# Mutating a nanobody against a Propionibacteriales glyoxalase

The target is a glyoxalase from Propionibacteriales: MNQVVHFEIVGADAARLQAYYAELFGWTYAVGDAVSPEVAAPGTYGFVQAGLNGGVAGGDSARTVIYVGVDDVGLALGHAERLGGKRVFGPLGTPGQLVIGQFTDPAGNLIGVAGSK

The starting nanobody, numbered sequentially rather than by an antibody scheme: QVQLQESGGGLVQTGGSLRLSCKASGRPFSKLSMAWSRQAPGKQREFVASILSFRDLTYYSGSVKGRFTVSRDNAKETVYLQMNDLKPEDSAVYYCAASMNSFVGDDIGAYPYWGRGTQVTVSS

The predicted pose of the binder on its target:
Amino acid sequence: MNQVVHFEIVGADAARLQAYYAELFGWTYAVGDAVSPEVAAPGTYGFVQAGLNGGVAGGDSARTVIYVGVDDVGLALGHAERLGGKRVFGPLGTPGQLVIGQFTDPAGNLIGVAGSK
Amino acid sequence: QVQLQESGGGLVQTGGSLRLSCKASGRPFSKLSMAWSRQAPGKQREFVASILSFRDLTYYSGSVKGRFTVSRDNAKETVYLQMNDLKPEDSAVYYCAASMNSFVGDDIGAYPYWGRGTQVTVSS
Repeated sequence: MNQVVHFEIVGADAARLQAYYAELFGWTYAVGDAVSPEVAAPGTYGFVQAGLNGGVAGGDSARTVIYVGVDDVGLALGHAERLGGKRVFGPLGTPGQLVIGQFTDPAGNLIGVAGSK
Repeated sequence: QVQLQESGGGLVQTGGSLRLSCKASGRPFSKLSMAWSRQAPGKQREFVASILSFRDLTYYSGSVKGRFTVSRDNAKETVYLQMNDLKPEDSAVYYCAASMNSFVGDDIGAYPYWGRGTQVTVSS
């Protein structure tokens, strides 16, 4: 069974969004770069541990994404497409490092996958 | 709260090897992503290597790739940096760092916990 391994919340003003969840939920951040600019604007990724590993970051459109751990991101994205989903991006990253991708399911929900290749 | 203790620094000749250790406590070690950085006199701290809690994925700076190996022993709650083929340019204070986040990578700004450092000096 593949598990959810990370969550990601993105909005236009990363610092304001990070402050919002810091006030609301007591979240604290280490701010840096995401592993890829495809997921967040440079320097805006607020890494958080909130029971599940997550990030609160800057980007052009507001979204919330869960990431499911898989052995092979490219194969998972291809399988998602065959089941009626649409690839958004990926596989992105170097094999042996963090590789990620995103797709929409048949209902249009944005879902991420993460793995080693 | 994560406490980090580095050890294994010292003086070594060019071409030699050294293994650094960093013991972590305060949080479950298997949930920590661990990193090594270094700082030479008059320079900014720079990323060296990391090993993520997510699937033990590793990152290396270009200057150390192929010569250094990061690894972890969860039973000993310790991360290691094996440094081979050492060069005078590798002389620095080496710092251990940790994050509770499994998706951190090679950006030292994403690691909130830091050790006190251990000196590595590579002689000509």

All structures here are computed, so every effect on binding is a prediction rather than a measurement.

## Candidate 1: Leu57Ser

Consider Leu57Ser, in the binder's CDR2. Relative to the starting design, our reference for now, predicted affinity falls sharply. Leu57 rests against the target's loop residues Gln97, Leu98 and Ser116, while the serine variant cannot be placed on the target with confidence. Lost bulk or a poorly accommodated hydroxyl could be responsible, and this candidate cannot tell them apart.

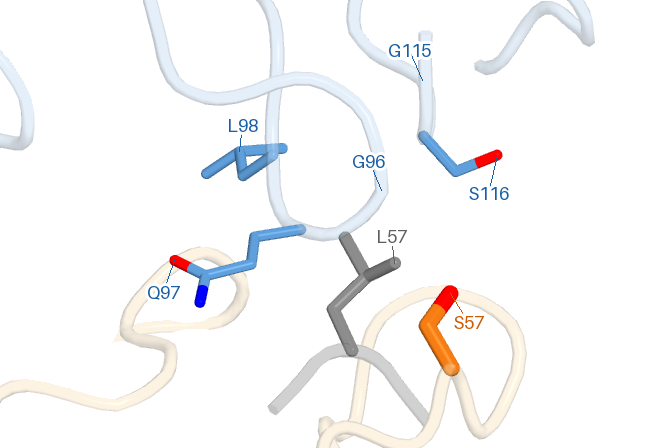
Leu57Ser near the target's Gln97, Leu98 and Ser116, with the old side chain gray, the new one orange and target residues blue. Throughout, dashed lines are the polar contacts of just the one model drawn; the text follows the consensus of the predictions, so the two can differ.

## Candidate 2: Tyr59Phe

The predicted verdict on Tyr59Phe, also in CDR2, is much worse binding. Tyr59 lies against the target's Gln97 and hydrogen-bonds to the backbone of its Leu98. Phenylalanine keeps the ring but lacks the hydroxyl, and no reliable binding pose emerges. That suggests the hydrogen bond is an important anchor.

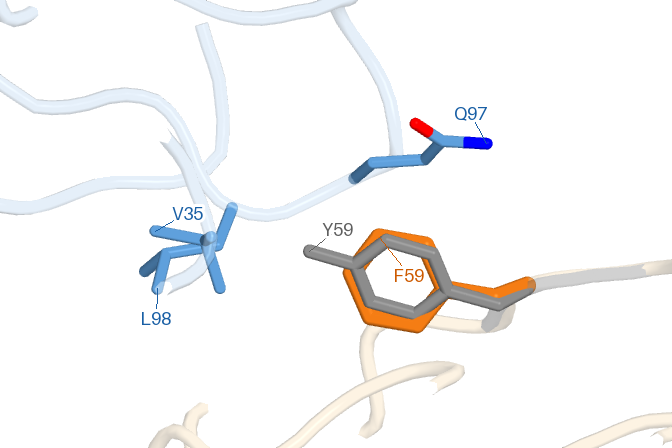
Tyr59Phe, laid onto the reference pose, beside the target's Val35, Gln97 and Leu98.

## Candidate 3: Asn101Ile

Once Asn101Ile is introduced into CDR3, the nanobody is predicted to bind far more weakly. Asn101 sits against the target's Phe47 and hydrogen-bonds to the backbone of Val48 and Gly54, all strand residues. Isoleucine is similar in size but has no polar group to make those bonds, which may be why the variant's placement is uncertain.

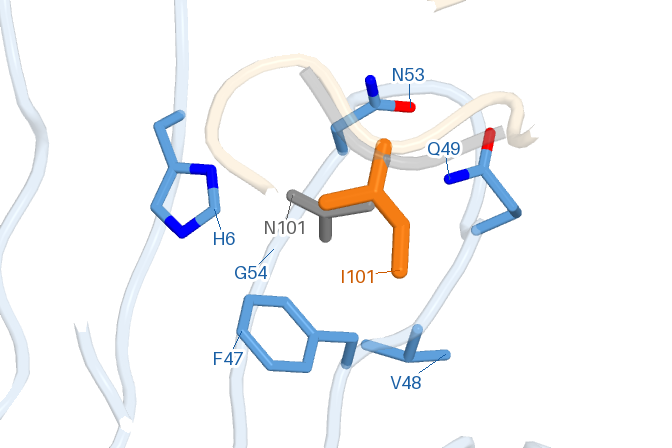
Asn101Ile among the target's Phe47, Val48 and Gly54.

## Candidate 4: Thr58Ile and Pro112Arg

Thr58Ile in CDR2 and Pro112Arg in CDR3 together produce much looser predicted binding than the reference. Thr58 only grazes the target's Gly96 and Gln97, while Pro112 rests on its Ala30. The double mutant has no dependable pose. Trading a rigid proline for a long, charged side chain could unsettle CDR3, but the effects of the two mutations cannot be separated.

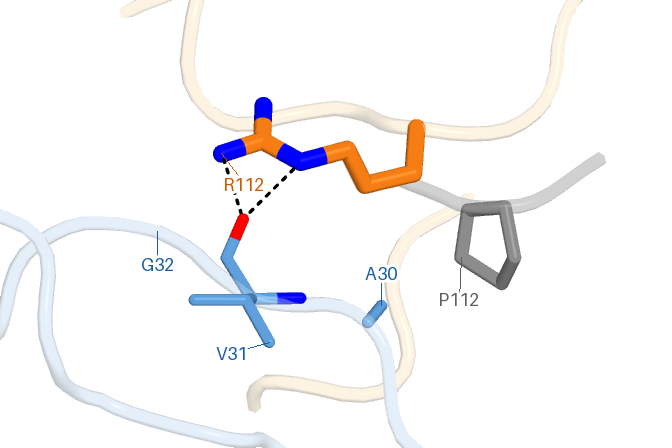
Pro112Arg beside the target's Ala30, Val31 and Gly32.

## Candidate 5: Tyr59Arg

The Tyr59Arg variant is predicted to bind worse, and again the modeled complex is unreliable. Arginine can donate hydrogen bonds, but it is flexible and charged. Taken with the phenylalanine result, this suggests that the target's Gln97 and Leu98 suit a ring that holds a hydroxyl in place, and that neither a ring nor a donor is enough alone.

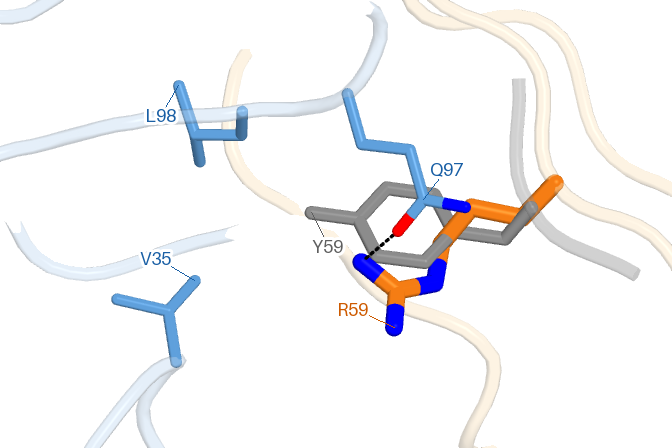
Tyr59Arg near the target's Val35, Gln97 and Leu98.

## Candidate 6: Leu57Ala

Leu57Ala comes out as a large predicted gain and becomes the reference. Alanine keeps the contact with the target's Gln97 and gives up those with Leu98 and Ser116. The binder's Arg55 now settles against the target's Gly115 and Ser116, and its Ser102 gains a backbone hydrogen bond to Asn53, although Pro112 slips off Ala30.

A smaller residue may let CDR2 seat more closely. Serine is small too, so its poor showing probably reflects polarity rather than lost bulk.

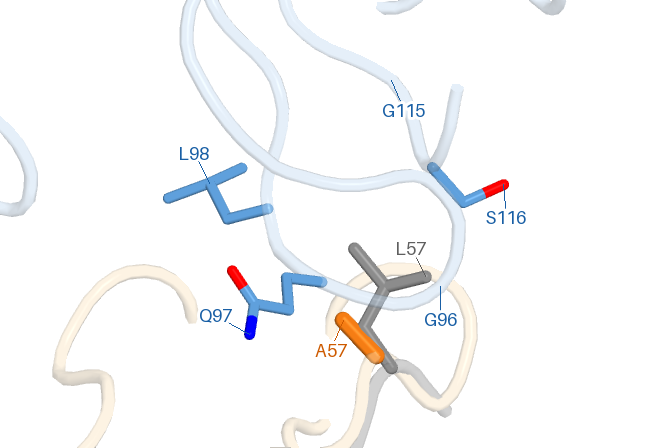
Leu57Ala with the target's Gln97, Leu98, Gly115 and Ser116.

## Candidate 7: Arg55Gly

Take Arg55Gly, in CDR2. Against the new reference, predicted affinity drops steeply. Arg55 forms a salt bridge with the target's Asp71, hydrogen-bonds to the Val70 backbone and leans on Gly115 and Ser116. Glycine offers only a backbone hydrogen bond to Ser116. CDR3 also rearranges its bonds, with Asn101 trading the target's Val48 for His6. The likeliest cause of the drop is the loss of a long, positive side chain that reaches the target's acidic loop residue.

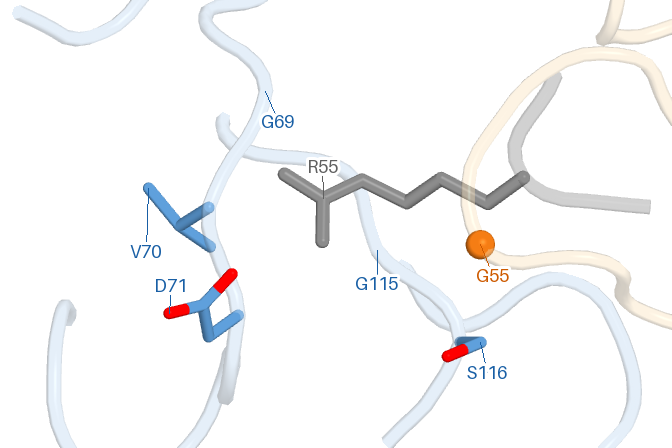
Arg55Gly near the target's Val70, Asp71, Gly115 and Ser116.

## Candidate 8: Asp107His and Gly109Ile

For Asp107His with Gly109Ile, both in CDR3, the predicted verdict is much worse binding. The contacts do not explain it. His107 keeps the hydrogen bond to the backbone of the target's Asp33, removes the like-charge pairing with that residue and adds packing on Gly32 and Asp33. Ile109, like the glycine, merely brushes the target's Ala30 and Val31. The loop may need glycine's flexibility, but either mutation could be responsible.

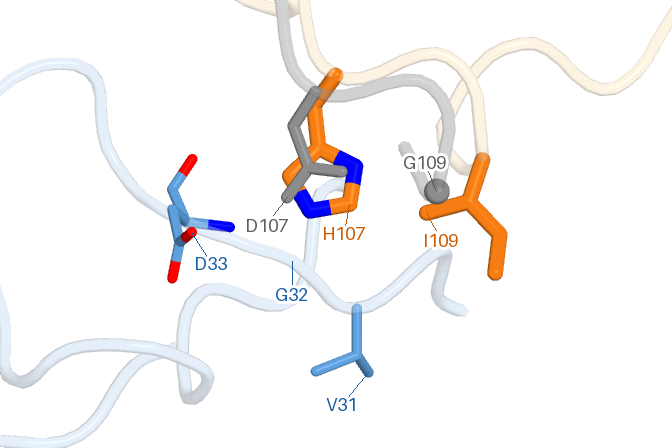
Asp107His and Gly109Ile alongside the target's Val31, Gly32 and Asp33.

## Candidate 9: Asn101Val

With Asn101Val in place, the nanobody becomes a far weaker predicted binder, with no convincing pose. Valine is smaller than isoleucine and also fares badly, so excess size is an unlikely explanation. Both are branched near the backbone, and both lack the amide that bonds to the target's Val48 and Gly54.

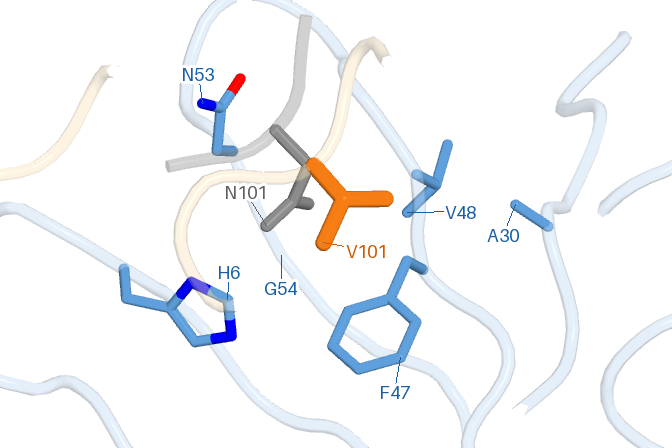
Asn101Val among the target's Phe47, Val48, Asn53 and Gly54.

## Candidate 10: Ser102Tyr and Asp107Ser

Ser102Tyr and Asp107Ser, both in CDR3, produce tighter predicted binding, and the pair is carried forward. Tyr102 gives up serine's side-chain hydrogen bond to the target's Asn53 but keeps the backbone one. It lies against Asn53 and Val5 and hydrogen-bonds to the Val5 backbone. Ser107 retains the bond to the target's Asp33 backbone without bringing a negative charge close to it.

Nearby, the binder's Ser99 gains a hydrogen bond to the target's Gln49, and Phe103 moves off Val5 and onto Phe47 and Ile100. Tyrosine's longer reach and the relief of charge repulsion are both plausible contributors, but neither is tested alone.

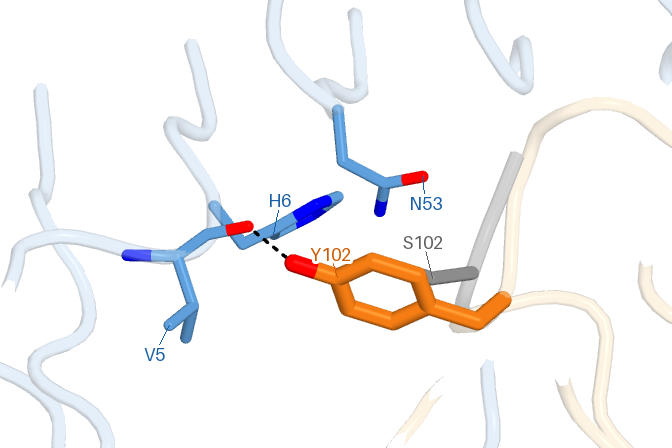
Ser102Tyr with the target's Val5, His6 and Asn53.

## Candidate 11: Tyr59Phe and Phe103Leu

Combining Tyr59Phe in CDR2 with Phe103Leu in CDR3 gives a variant predicted to bind much worse, and its position on the target is unresolved. Phe103 normally nestles among the target's His6, Phe47, Tyr67, Leu98, Ile100 and Ala114, a largely aromatic and nonpolar pocket that leucine might fill less well. However, Tyr59Phe was already very damaging alone, so this says little about leucine.

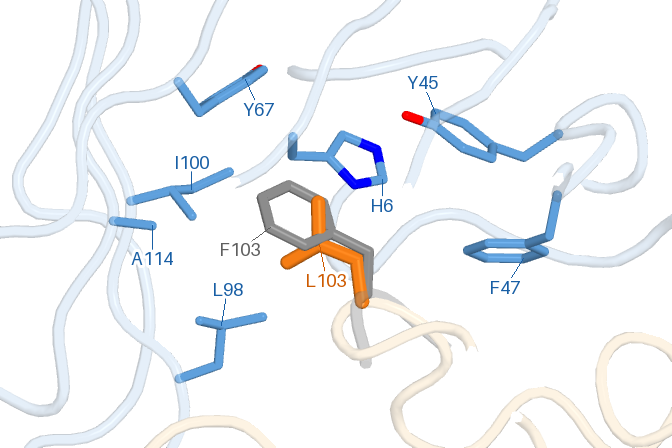
Phe103Leu amid the target's His6, Phe47, Tyr67, Leu98, Ile100 and Ala114.

## Candidate 12: Pro112Val

Pro112Val registers as a predicted loss. In the current reference, Pro112 rests on the target's Ala30 and Gln49, whereas valine only skims Ala30. The binder's Phe103 also loses touch with the target's Ile100. Proline's ring may both fit this strand surface and hold CDR3 in a shape that seats Phe103.

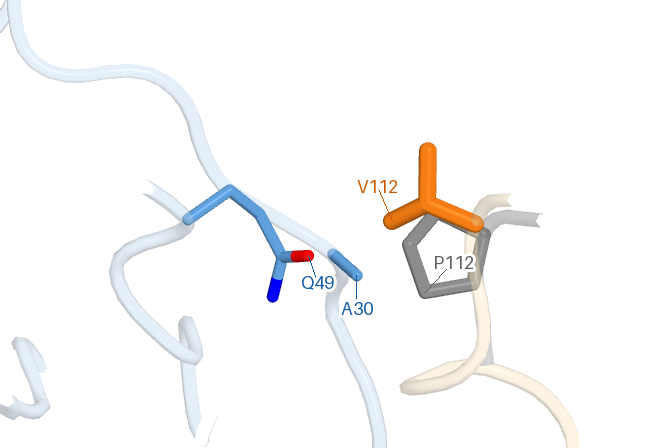
Pro112Val beside the target's Ala30 and Gln49.

## Candidate 13: Leu52Ala and Pro112Ile

Consider Leu52Ala in CDR2 together with Pro112Ile in CDR3. Predicted affinity is greatly lowered. Leu52's light touch on the target's Leu98 disappears, and Ile112 keeps Gln49 but loses Ala30. The binder's Phe103 pulls away from the target's Phe47, Tyr67 and Ile100. That echoes the valine result and fits a shaping role for proline, though Leu52Ala may share the blame.

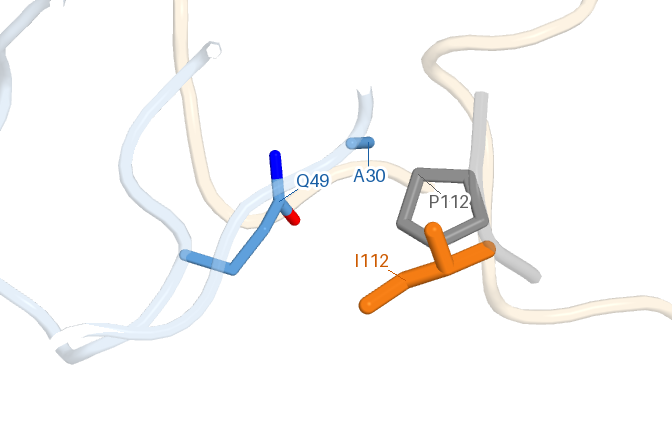
Pro112Ile beside the target's Ala30 and Gln49.

## Candidate 14: Asn101Phe

The predicted verdict on Asn101Phe is a large decline in binding. The ring spreads across the target's Ala30, Phe47, Val48 and Gln49, but asparagine's hydrogen bonds to Val48, Gly54 and, in this reference, Asn53 are gone. The binder's Ser99 and Met100 also lose their bonds to Gln49, and Tyr102 loses its bond to Val5. As with isoleucine and valine, a nonpolar side chain seems unable to replace this polar network, even when it packs broadly.

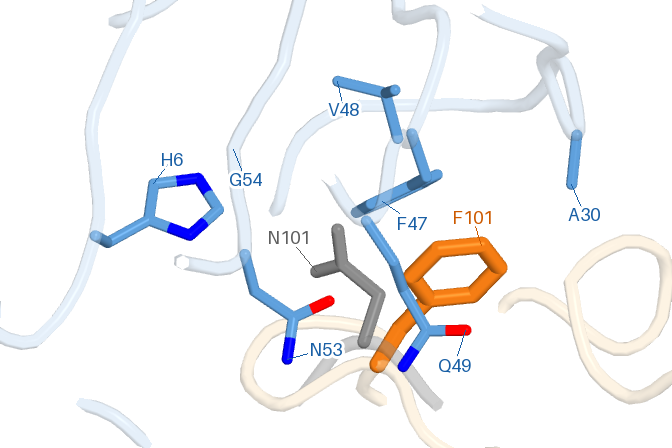
Asn101Phe among the target's Ala30, Phe47, Val48, Gln49, Asn53 and Gly54.

## Candidate 15: Thr58Lys

Once Thr58Lys is introduced, the nanobody is predicted to bind about as tightly as before, and the reference keeps threonine. Both residues make the same backbone-to-backbone hydrogen bond with the target's Gly96. That bond needs no particular side chain, which probably explains why so different a residue is tolerated.

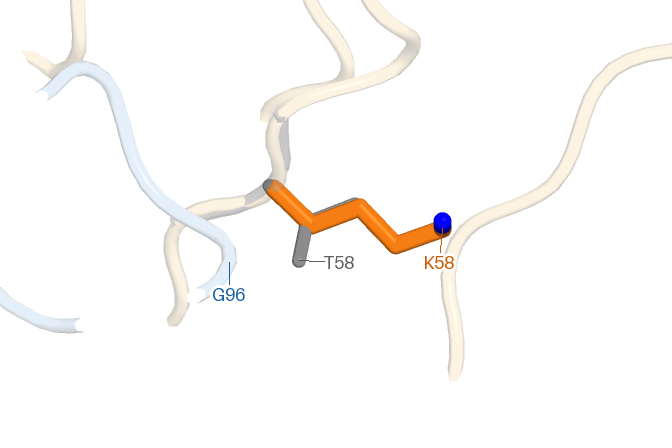
Thr58Lys next to the target's Gly96.

## Candidate 16: Ser99Leu

Ser99Leu in CDR3 produces much tighter predicted binding and becomes the reference. Leucine exchanges serine's hydrogen bond to the target's Gln49 for nonpolar contact with Phe47. The binder's Phe103 now reaches the target's Val35 and helical Val39, and forms a backbone-to-backbone hydrogen bond with Val35.

There are costs: the binder's Met100 loses its bond to Gln49, Arg55 leaves Gly115, and Tyr102 no longer packs on Val5. Covering Phe47 and enclosing Phe103 more fully apparently outweigh them.

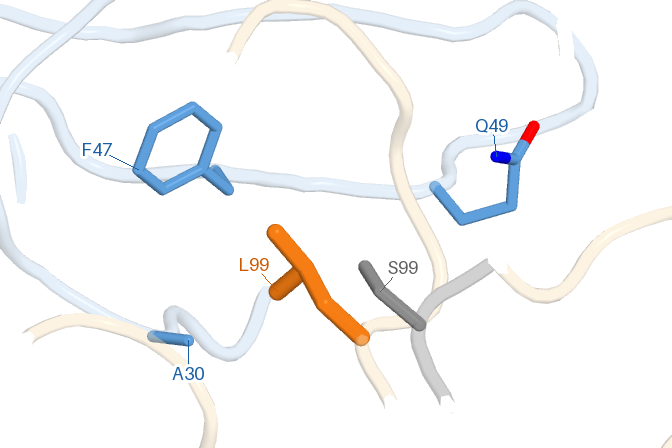
Ser99Leu with the target's Ala30, Phe47 and Gln49.

## What the target wants from a binder

The best design carries Leu57Ala, Ser99Leu, Ser102Tyr and Asp107Ser. Its interface is modeled with confidence, and it is predicted to bind far better than the starting nanobody.

Its sequence is: QVQLQESGGGLVQTGGSLRLSCKASGRPFSKLSMAWSRQAPGKQREFVASILSFRDATYYSGSVKGRFTVSRDNAKETVYLQMNDLKPEDSAVYYCAALMNYFVGDSIGAYPYWGRGTQVTVSS

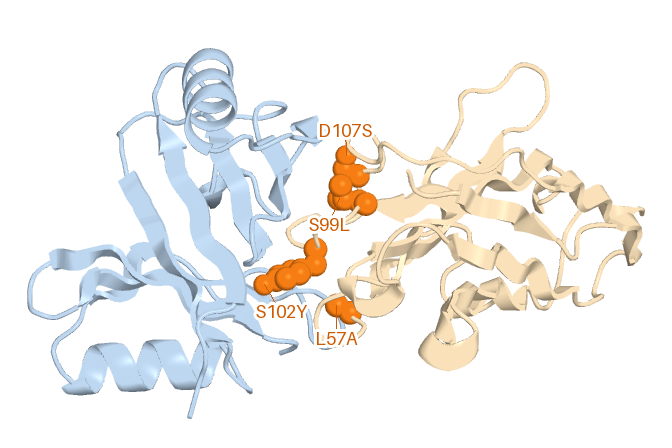
The final complex, with the target pale blue, the binder pale orange and the side chains that differ from the start as orange spheres.

In CDR2, the predictions favor arginine at 55 to pair with the target's Asp71, a small nonpolar residue at 57, and tyrosine at 59 to bond with the target's Leu98 backbone. The binder's Phe54, never mutated, covers the target's Val5, Leu98, Ala114 and Gly115. Position 58 works through its backbone and accepts lysine.

In CDR3, they favor leucine at 99 against the target's Phe47, asparagine at 101 to bond with the target's strand backbone, and proline at 112. The binder's Phe103 fills a largely hydrophobic pocket, though it was never varied alone. Tyrosine at 102 and serine at 107 are favored as a pair.

The predictions argue against serine at 57, removing the side chain at 55, and replacing Tyr59 or Pro112. They also argue against nonpolar residues at 101. Hydrophobic contact appears to pay at 99, next to the target's Phe47, but not where it costs the hydrogen bonds that Tyr59 and Asn101 make to the target's backbone.